Designing a minibinder against a Fra a 1-2-like protein

The starting design is a helical minibinder of 83 residues that sits against its target mainly through helix 3, with a smaller contribution from helix 1. The target is the major strawberry allergen Fra a 1-2-like protein of Malania oleifera, and the sequence used may be one domain of it. All structures and changes in binding described here are computed, not measured.

Target sequence: MGVMRYSQENTSPVPPARFYRALIRDAHKLVPKLLPAATKSIEILQRVGGAHGTILLICFSDGKQAKHRFDAMDDEKYVCRYTLIEGEVLKSGIESIVYETKFEALADGGSICKRTVEVNATLGAEIQEEEIKASNERAEQLYKAVEAYLLENLTAYA

Starting design: GPLSDPELRSLAREIPDILAILRTKGPTRAEIRRLARYIQRLKASGDPSLPELIEQLENILRFYKRRLAEREARSSGSGSRRR

The predicted pose of the binder on its target:
């Protein structure tokens, strides 16, 4: 089992609670609104068997789809962990991709957003780094779009 | 405030552009001063509906003031201490 980890950090004047609510809790409504050229819709699928994590179906504007399962969501620590369980990237020897997003308060207000991606692949599998790079760039684009929205709508998610 | 209404409306229309400049081009003293002026006028209006907005804008002001101070310290450390 090969494991690769990628990390990114961003700082913003937006407090952690506002950013977390917009980017994590309300993503299914906000993302298609802010990035319609990339994301057509995000649907909340009904849970099977009760208390299992929420599954989101992401429909991209190119007709492709992905499913994310929320593994942990902590609204008090502003942490969300989720796993890609369906998507094109899983066809190349990747067994799972786990994402974690955490917002922490900065001393004078604002937030630092720490994102990690853990790619678990079959030992010896060839990983398409360009696909991983493209995915990280889309995440950065989303972060910036949400930040811009929150700064343009100062009481949203307050 | 009655006499500050037209100027407050003008500043309110400028704020999205000010925040966009601060976000994309980094902090400048000019944009920080404009943001501070807007906050002062909001406070002077006495409108009881504004405290939450004022708090958000003050957080933004503090953040960019810190970023400007950090940027100026980095520039000074790399060059201006050599005389």
């Amino acid at each position: 089992m090969g494991v690769m980890r990628y990390s990114q950090e961003n700082t913003s004047p937006v407090p952690p609670a506002r950013f977390y609510r917009a980017l994590i809790r309300d993503a299914h409504k906000l993302v298609p609104k802010l990035l319609p050229a990339a994301t057509k819709s995000i649907e909340i699928l009904q849970r099977v068997g009760g208390a299992h994590g929420t599954i989101l179906l992401i429909c991209f504007s190119d007709g492709k789809q992905a499913k994310h399962r929320f593994d942990a969501m902590d609204d008090e620590k502003y942490v969300c962990r989720y796993t890609l369980i369906e998507g094109e990237v899983l066809k190349s020897g990747i067994e799972s991709i786990v994402y974690e997003t955490k917002f922490e308060a900065l001393a004078d207000g604002g937030s630092i957003c720490k994102r990690t991606v853990e790619v678990n692949a079959t030992l010896g599998a060839e990983i398409q780094e360009e696909e991983i790079k493209a995915s990280n760039e889309r995440a950065e684009q989303l972060y910036k779009a949400v930040e811009a929205y929150l700064l343009e709508n100062l009481t949203a998610y307050a | 405030g009655p006499l500050s209404d037209p100027e407050l409306r003008s500043l309110a229309r400028e704020i999205p552009d000010i925040l966009a400049i601060l976000r994309t081009k980094g902090p400048t003293r000019a944009e920080i001063r404009r943001l501070a002026r807007y906050i002062q006028r909001l406070k002077a209006s006495g409108d009881p509906s504004l405290p939450e907005l004022i708090e958000q804008l003050e957080n933004i002001l503090r953040f960019y003031k810190r970023r400007l101070a950090e940027r100026e310290a980095r520039s000074s450390g790399s060059g201006s201490r050599r005389r």

On helix 1, the binder's L19 touches target L154, and its R23 lies against E147 and A148 in a target helix. Helix 3 begins near the target's C-terminus, with binder E52 beside target A158 and binder L53 and L57 against target L154. Further along, binder I60 spans target P13 and L151, binder F63 rests on target T11, S12, P13 and L106, and binder Y64 also meets P13. The target's loop residue D108 takes a backbone hydrogen bond from binder R62 and forms a salt bridge with binder R66.

Each step mutates the working design, meaning the best binder so far, and is compared with it. All mutations are in the binder.

1. R23F is disfavored by the calculation. The arginine lies along target E147 and A148, whereas the phenylalanine leaves them for target L151. Binder Q56 gains a contact with target L154, but binder L19 loses that leucine and I60 loses target P13. A ring against a leucine is reasonable chemistry, yet it apparently does not repay these losses and the removal of a positive charge beside a glutamate. R23 stays.

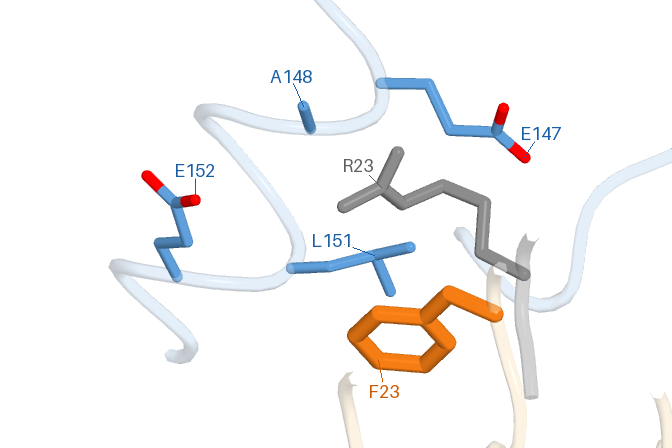
R23F is shown with the old side chain in gray, the new one in orange, and target E147, A148, L151 and E152 in blue. Throughout, dashed lines are the polar contacts of just the one model drawn; some don't hold up in repeat predictions, and the text doesn't count them.

2. With F63V, the modelled interaction gets much weaker. The phenylalanine covers target T11, S12, P13 and L106, and with valine the binder can no longer be placed reliably, so there are no new contacts to inspect. A short, branched side chain probably cannot span the surface that the ring covers. The mutation is dropped.

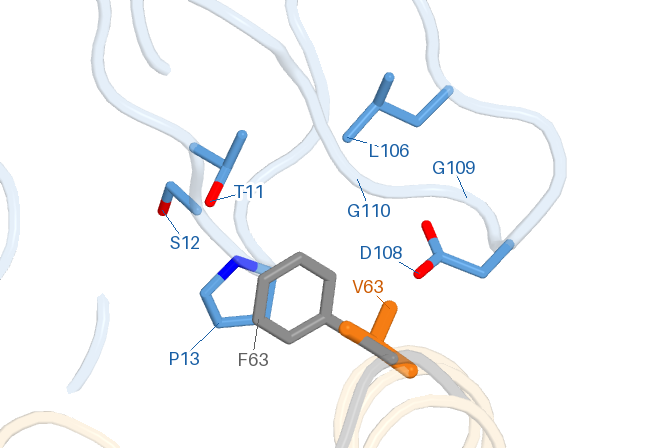
F63V is shown beside target T11, S12, P13, L106 and D108 to G110.

3. The calculation favors N59T. On helix 3, the asparagine only grazes target P15 and D108, while the threonine settles against target G109. Binder Q56 also gains a hydrogen bond to the backbone of target L154, and F63 extends its contact to target D108. Glycine leaves the target's backbone exposed, and a compact threonine may fit against it well enough to seat the helix more closely. N59T enters the working design.

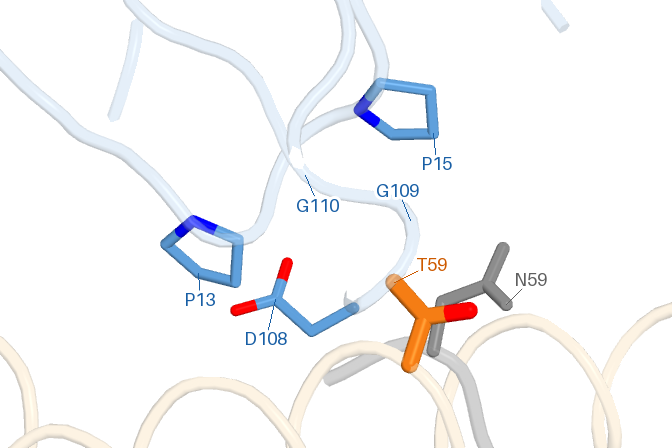
N59T is shown with target P13, P15, D108, G109 and G110.

4. R23F, now on the design carrying T59, makes the modelled interaction much weaker. In this background the arginine forms a salt bridge with target E152 as well as touching E147 and A148. Phenylalanine keeps the latter contacts and adds target L151, but it cannot pair with a charge, and binder F63 also loses target L106. The missing salt bridge may be part of why the penalty is larger than in step 1. The working design keeps R23.

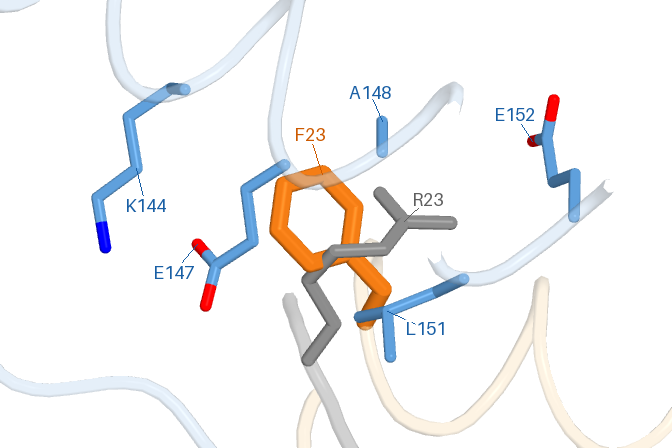
R23F is shown against target K144, E147, A148, L151 and E152.

5. L53M/Q56M/F63P/R83Y is strongly disfavored by the calculation. Beforehand, binder L53 and Q56 both touch target L154, Q56 also bonds to its backbone, and F63 covers the patch around target P13. R83, at the binder's tail, has no lasting contact. The variant has no dependable pose. F63P is a likely culprit, since proline removes the ring and tends to break a helix, but the combination does not separate its effect from the others. None of these mutations is kept.

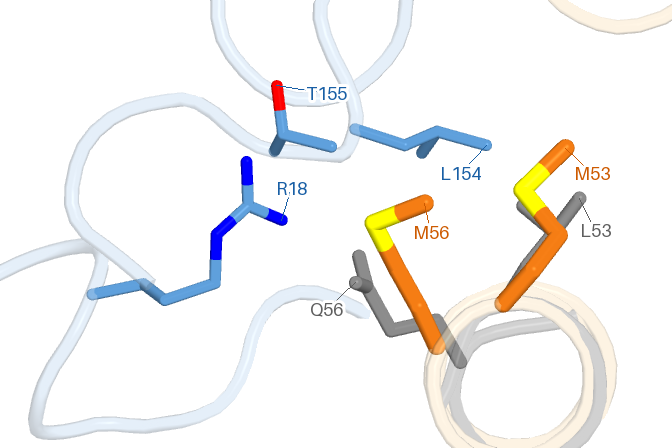
Q56M and L53M are shown near target R18, L154 and T155, with the variant laid onto the earlier design's pose.

6. S49E/L53M/F63Y/S80I makes the modelled interaction stronger. Y63 keeps the phenylalanine's contacts and adds hydrogen bonds to the backbone and side chain of target T11. M53 touches target L154 as the leucine does, while binder positions 49, in a loop, and 80, late in helix 3, have no steady contact before or after. Binder E52 picks up target T155, but the R23 salt bridge to target E152 and the Q56 bond to the L154 backbone disappear. The tyrosine hydroxyl, which suits a polar strand residue, is a plausible source of the gain, though it is not tested alone. All four mutations are carried forward.

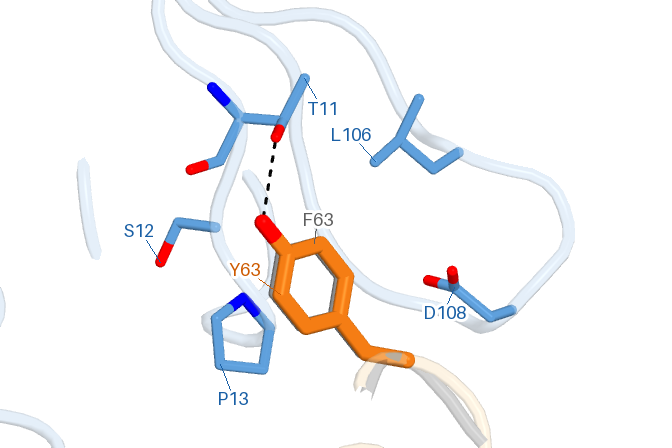
F63Y is shown with target T11, S12, P13, L106 and D108.

7. The calculation strongly disfavors R23Q/I60T/Y63A/R66L. No reliable placement emerges for the variant, so only the old contacts can be read. Alanine removes the ring and hydroxyl that engage target T11 and its neighbors, threonine puts a smaller, more polar group where I60 meets target P13 and L151, and leucine cannot form the salt bridge to target D108. Glutamine also removes the charge beside target E147. Any of these could contribute, and the set is discarded.

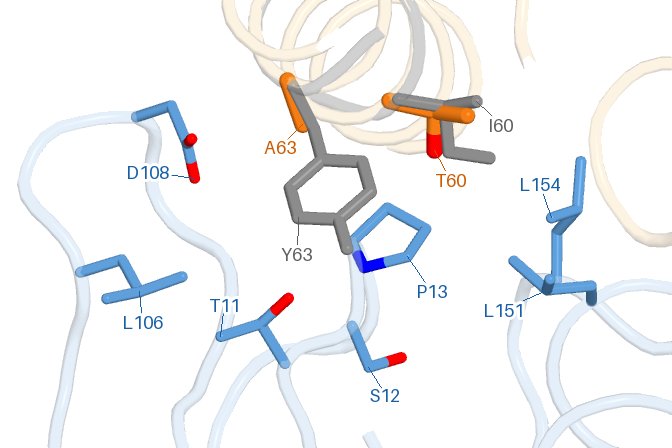
Y63A and I60T are shown on the earlier design's pose, with target T11 to P13, L106, D108, L151 and L154.

8. R23F, applied to the design carrying Y63, gives a weaker modelled interaction. The ring retains the arginine's contacts with target E147 and A148 and adds L151, with nothing lost elsewhere. The contacts alone therefore do not explain the result. One possibility is that the acidic surroundings of target E147 and E152 suit a positive side chain even without a formal salt bridge. R23 is retained.

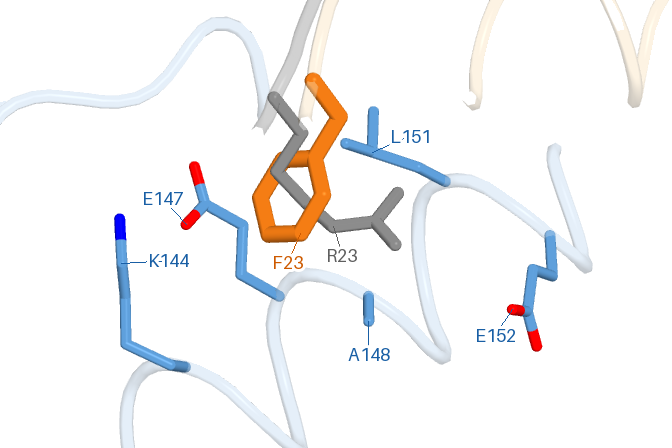
R23F is shown beside target K144, E147, A148, L151 and E152.

9. R23K is disfavored by the calculation. Where arginine rests firmly on target E147 and A148, lysine only brushes K144, E147, A148 and L151. Because lysine keeps the positive charge, charge alone seems insufficient here, and arginine's longer reach and flat guanidinium group may matter too. The working design is unchanged.

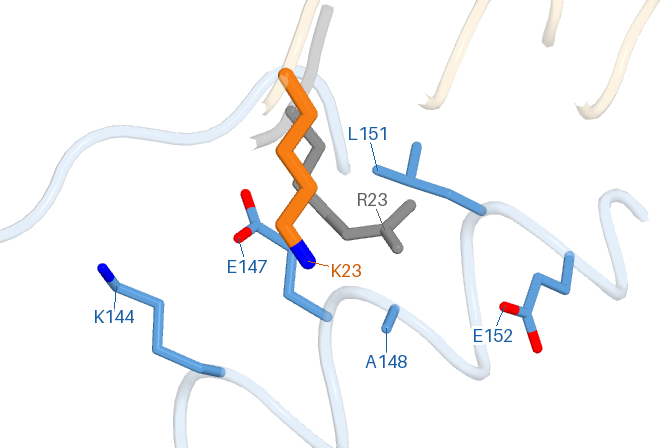
R23K is shown with target K144, E147, A148, L151 and E152.

10. Q56I leaves the modelled interaction about the same. On helix 3, the glutamine now hydrogen bonds to target R18 and touches L154. Isoleucine gives up the bond, keeps L154 and reaches target T155, which binder E52 in turn releases. A polar contact appears to be traded for a nonpolar one of similar worth. The mutation is not adopted.

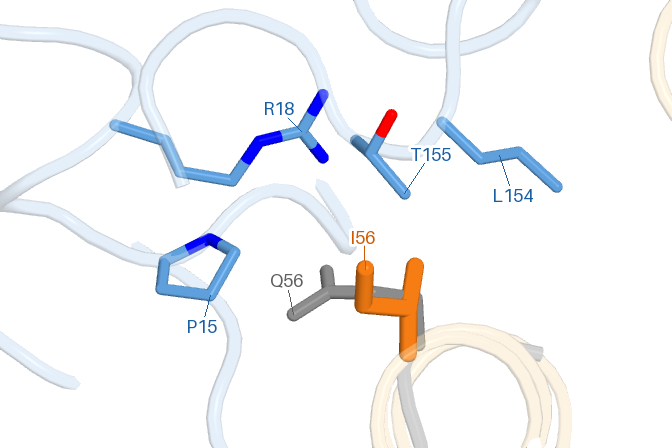
Q56I is shown near target P15, R18, L154 and T155.

11. L57Y is neither favored nor disfavored by the calculation. Tyrosine meets target L154 from helix 3, just as leucine does. Binder Q56 regains its bond to the L154 backbone, but M53 loses its contact with that residue and E52 loses target T155. The larger ring finds no new partner and seems only to rearrange its neighbors, so L57 stays.

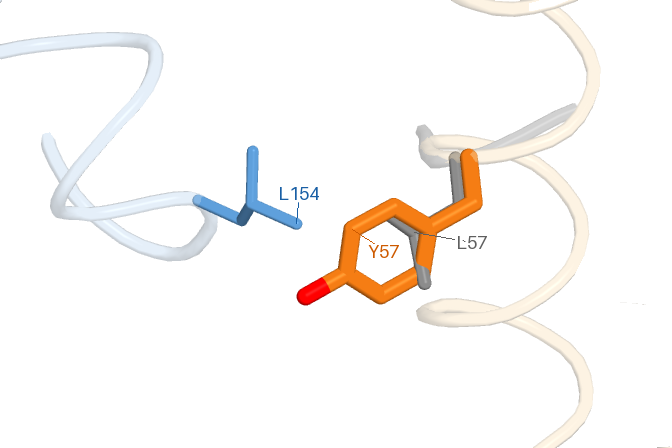
L57Y is shown next to target L154.

12. With R23M/T59Y/R62H/R67Y, the modelled interaction becomes far weaker. In the working design, R23 lies on target E147 and A148, T59 sits against target G109, R62 bonds to the backbone of target D108, and R67 only skims target T11. The variant cannot be positioned with confidence. Tyrosine may be too bulky for the close approach at G109, and replacing three arginines strips positive charge from a binder facing several acidic residues, but no single cause is isolated. The set is dropped.

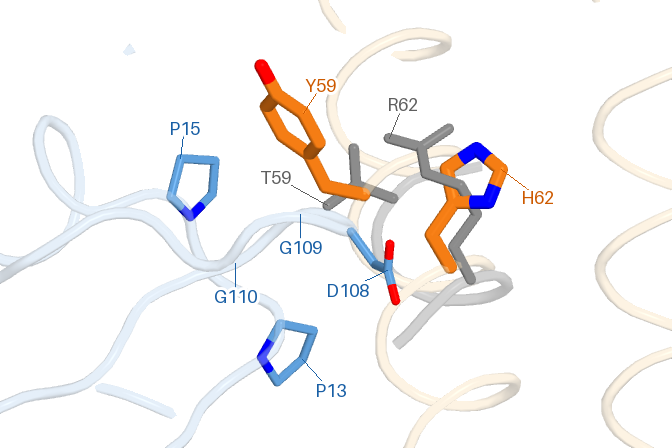
T59Y and R62H are shown with target P13, P15, D108, G109 and G110.

13. R23N/E52Q/Y63V/Y64I is heavily disfavored by the calculation. V63 reaches only target P13, giving up the tyrosine's hydrogen bonds to T11 and the rest of its footprint. N23 and I64 make no stable contact, where R23 touches target E147 and A148 and Y64 touches P13. Q52 leaves target T155 and just reaches A158. Binder L22 gains target L151, evidently too little to compensate. The shrunken footprint at position 63 agrees with step 2, although the other mutations may share the blame. None is carried forward.

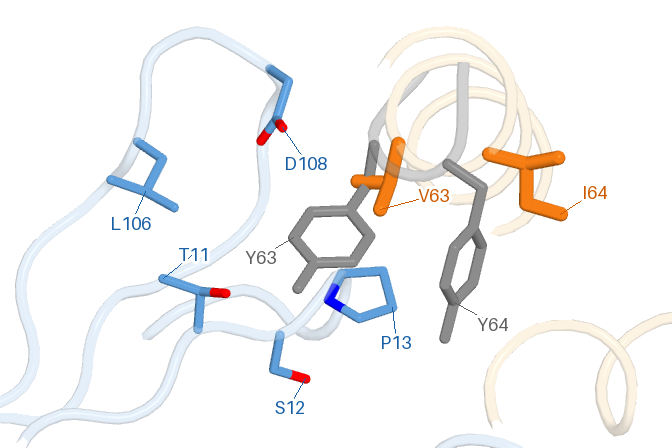
Y63V and Y64I are shown against target T11, S12, P13, L106 and D108.

14. After E52D, the modelled interaction is essentially unchanged. The shorter aspartate, near the start of helix 3, loses the glutamate's contact with target T155, while binder R23 recovers its salt bridge to target E152. Either these changes offset each other or neither carries much weight in this design. The binder keeps E52.

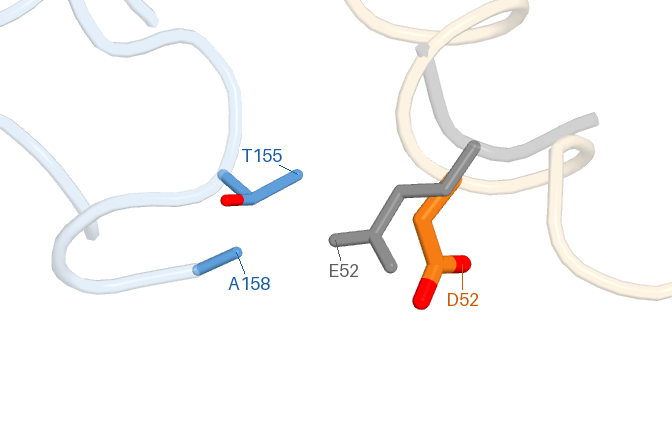
E52D is shown near target T155 and A158.

15. Q56F is favored by the calculation. Glutamine offers a hydrogen bond to target R18 and a contact with L154, whereas phenylalanine nestles among target V14, P15, R18, L151 and L154. The ring probably fills a largely nonpolar hollow, which outweighs the loss of the hydrogen bond and of binder E52's contact with target T155. Isoleucine in step 10 reaches only L154 and T155, suggesting that size and shape matter here beyond hydrophobicity. Q56F joins the working design.

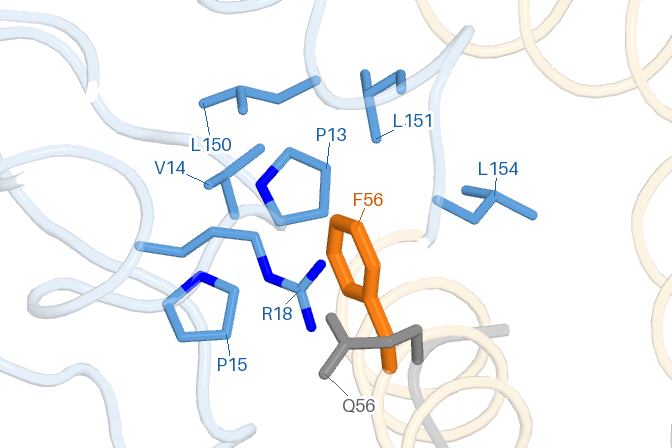
Q56F is shown with target P13, V14, P15, R18, L150, L151 and L154.

16. G79P makes no appreciable difference to the modelled interaction. The position lies at the far end of helix 3, and neither residue has a steady contact with the target. Any distortion from the proline is presumably too remote to disturb the interface. G79 stays.

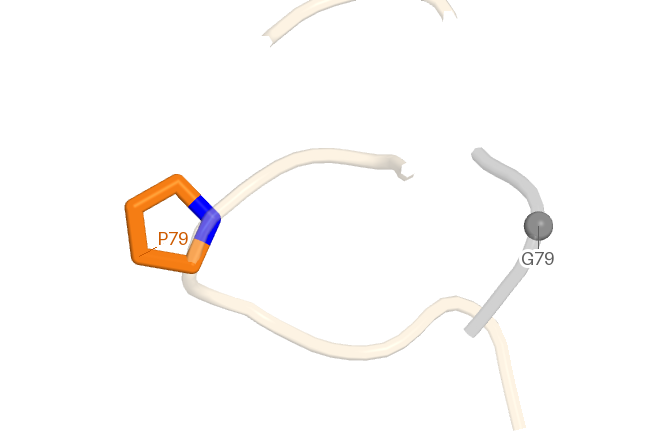
G79P is shown with the old binder laid onto the new pose and no target residue close enough to draw.

17. For P16K, the calculation shows no clear preference. The proline in helix 1 has no regular contact with the target, and the lysine only just reaches target E152, while binder R23 loses target E147. Lysine suits an acidic neighbor in principle, but so glancing an approach probably adds little. The mutation is not kept.

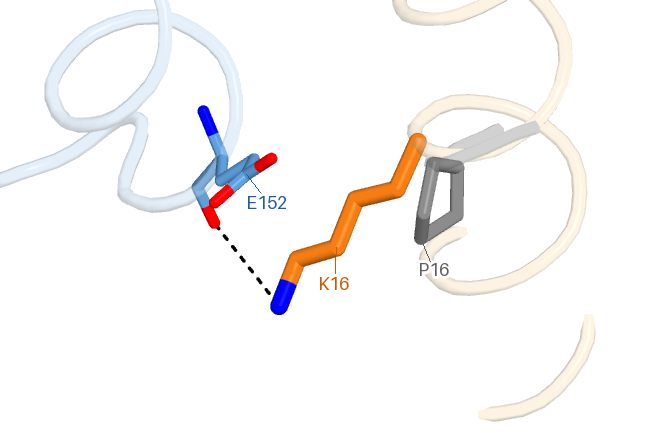
P16K is shown near target E152.

The best design overall is the one from step 15, which carries S49E/L53M/Q56F/N59T/F63Y/S80I. Its modelled interaction is far stronger than that of the starting design, and its interface is predicted with confidence.

Final design: GPLSDPELRSLAREIPDILAILRTKGPTRAEIRRLARYIQRLKASGDPELPEMIEFLETILRYYKRRLAEREARSSGSGIRRR

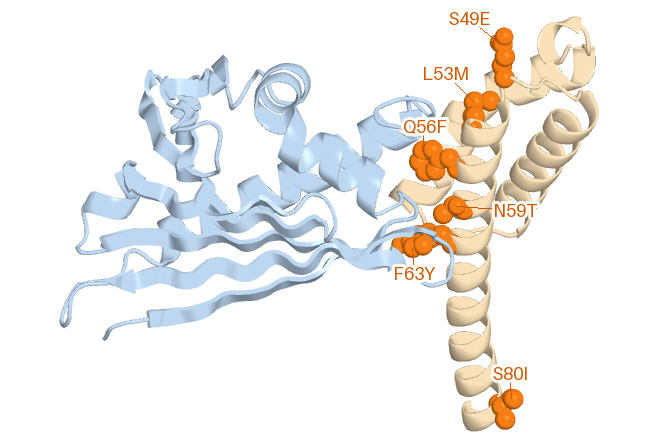
The whole final complex is shown with the target in pale blue, the binder in pale orange, and the side chains that differ from the start as orange spheres.

The predictions favor a binder whose helix 3 presents aromatic rings at positions 56 and 63. Phenylalanine at 56 fits among target V14, P15, R18, L151 and L154. The ring at 63 covers target T11 to P13, L106 and D108, and tyrosine adds hydrogen bonds to T11, although its predicted benefit is seen only alongside other mutations. Between the rings, a compact threonine at 59 is favored against target G109.

Around this core, the favored design keeps nonpolar L19, M53 and L57 on target L154, and I60 and Y64 on target P13. Arginines serve the acidic edges: R62 and R66 engage target D108, and R23 lies along target E147, A148 and L151, with a salt bridge to E152 in the final model. The case for R23 rests on single mutations, whereas positions 60, 62, 64 and 66 change only in combinations and 19 is untested.

The calculation argues against replacing R23 with phenylalanine or even lysine, and against giving up the ring at 63. It is largely indifferent to the single mutations tried at binder positions 16, 52, 57 and 79, none of which gives that side chain a firm new partner on the target.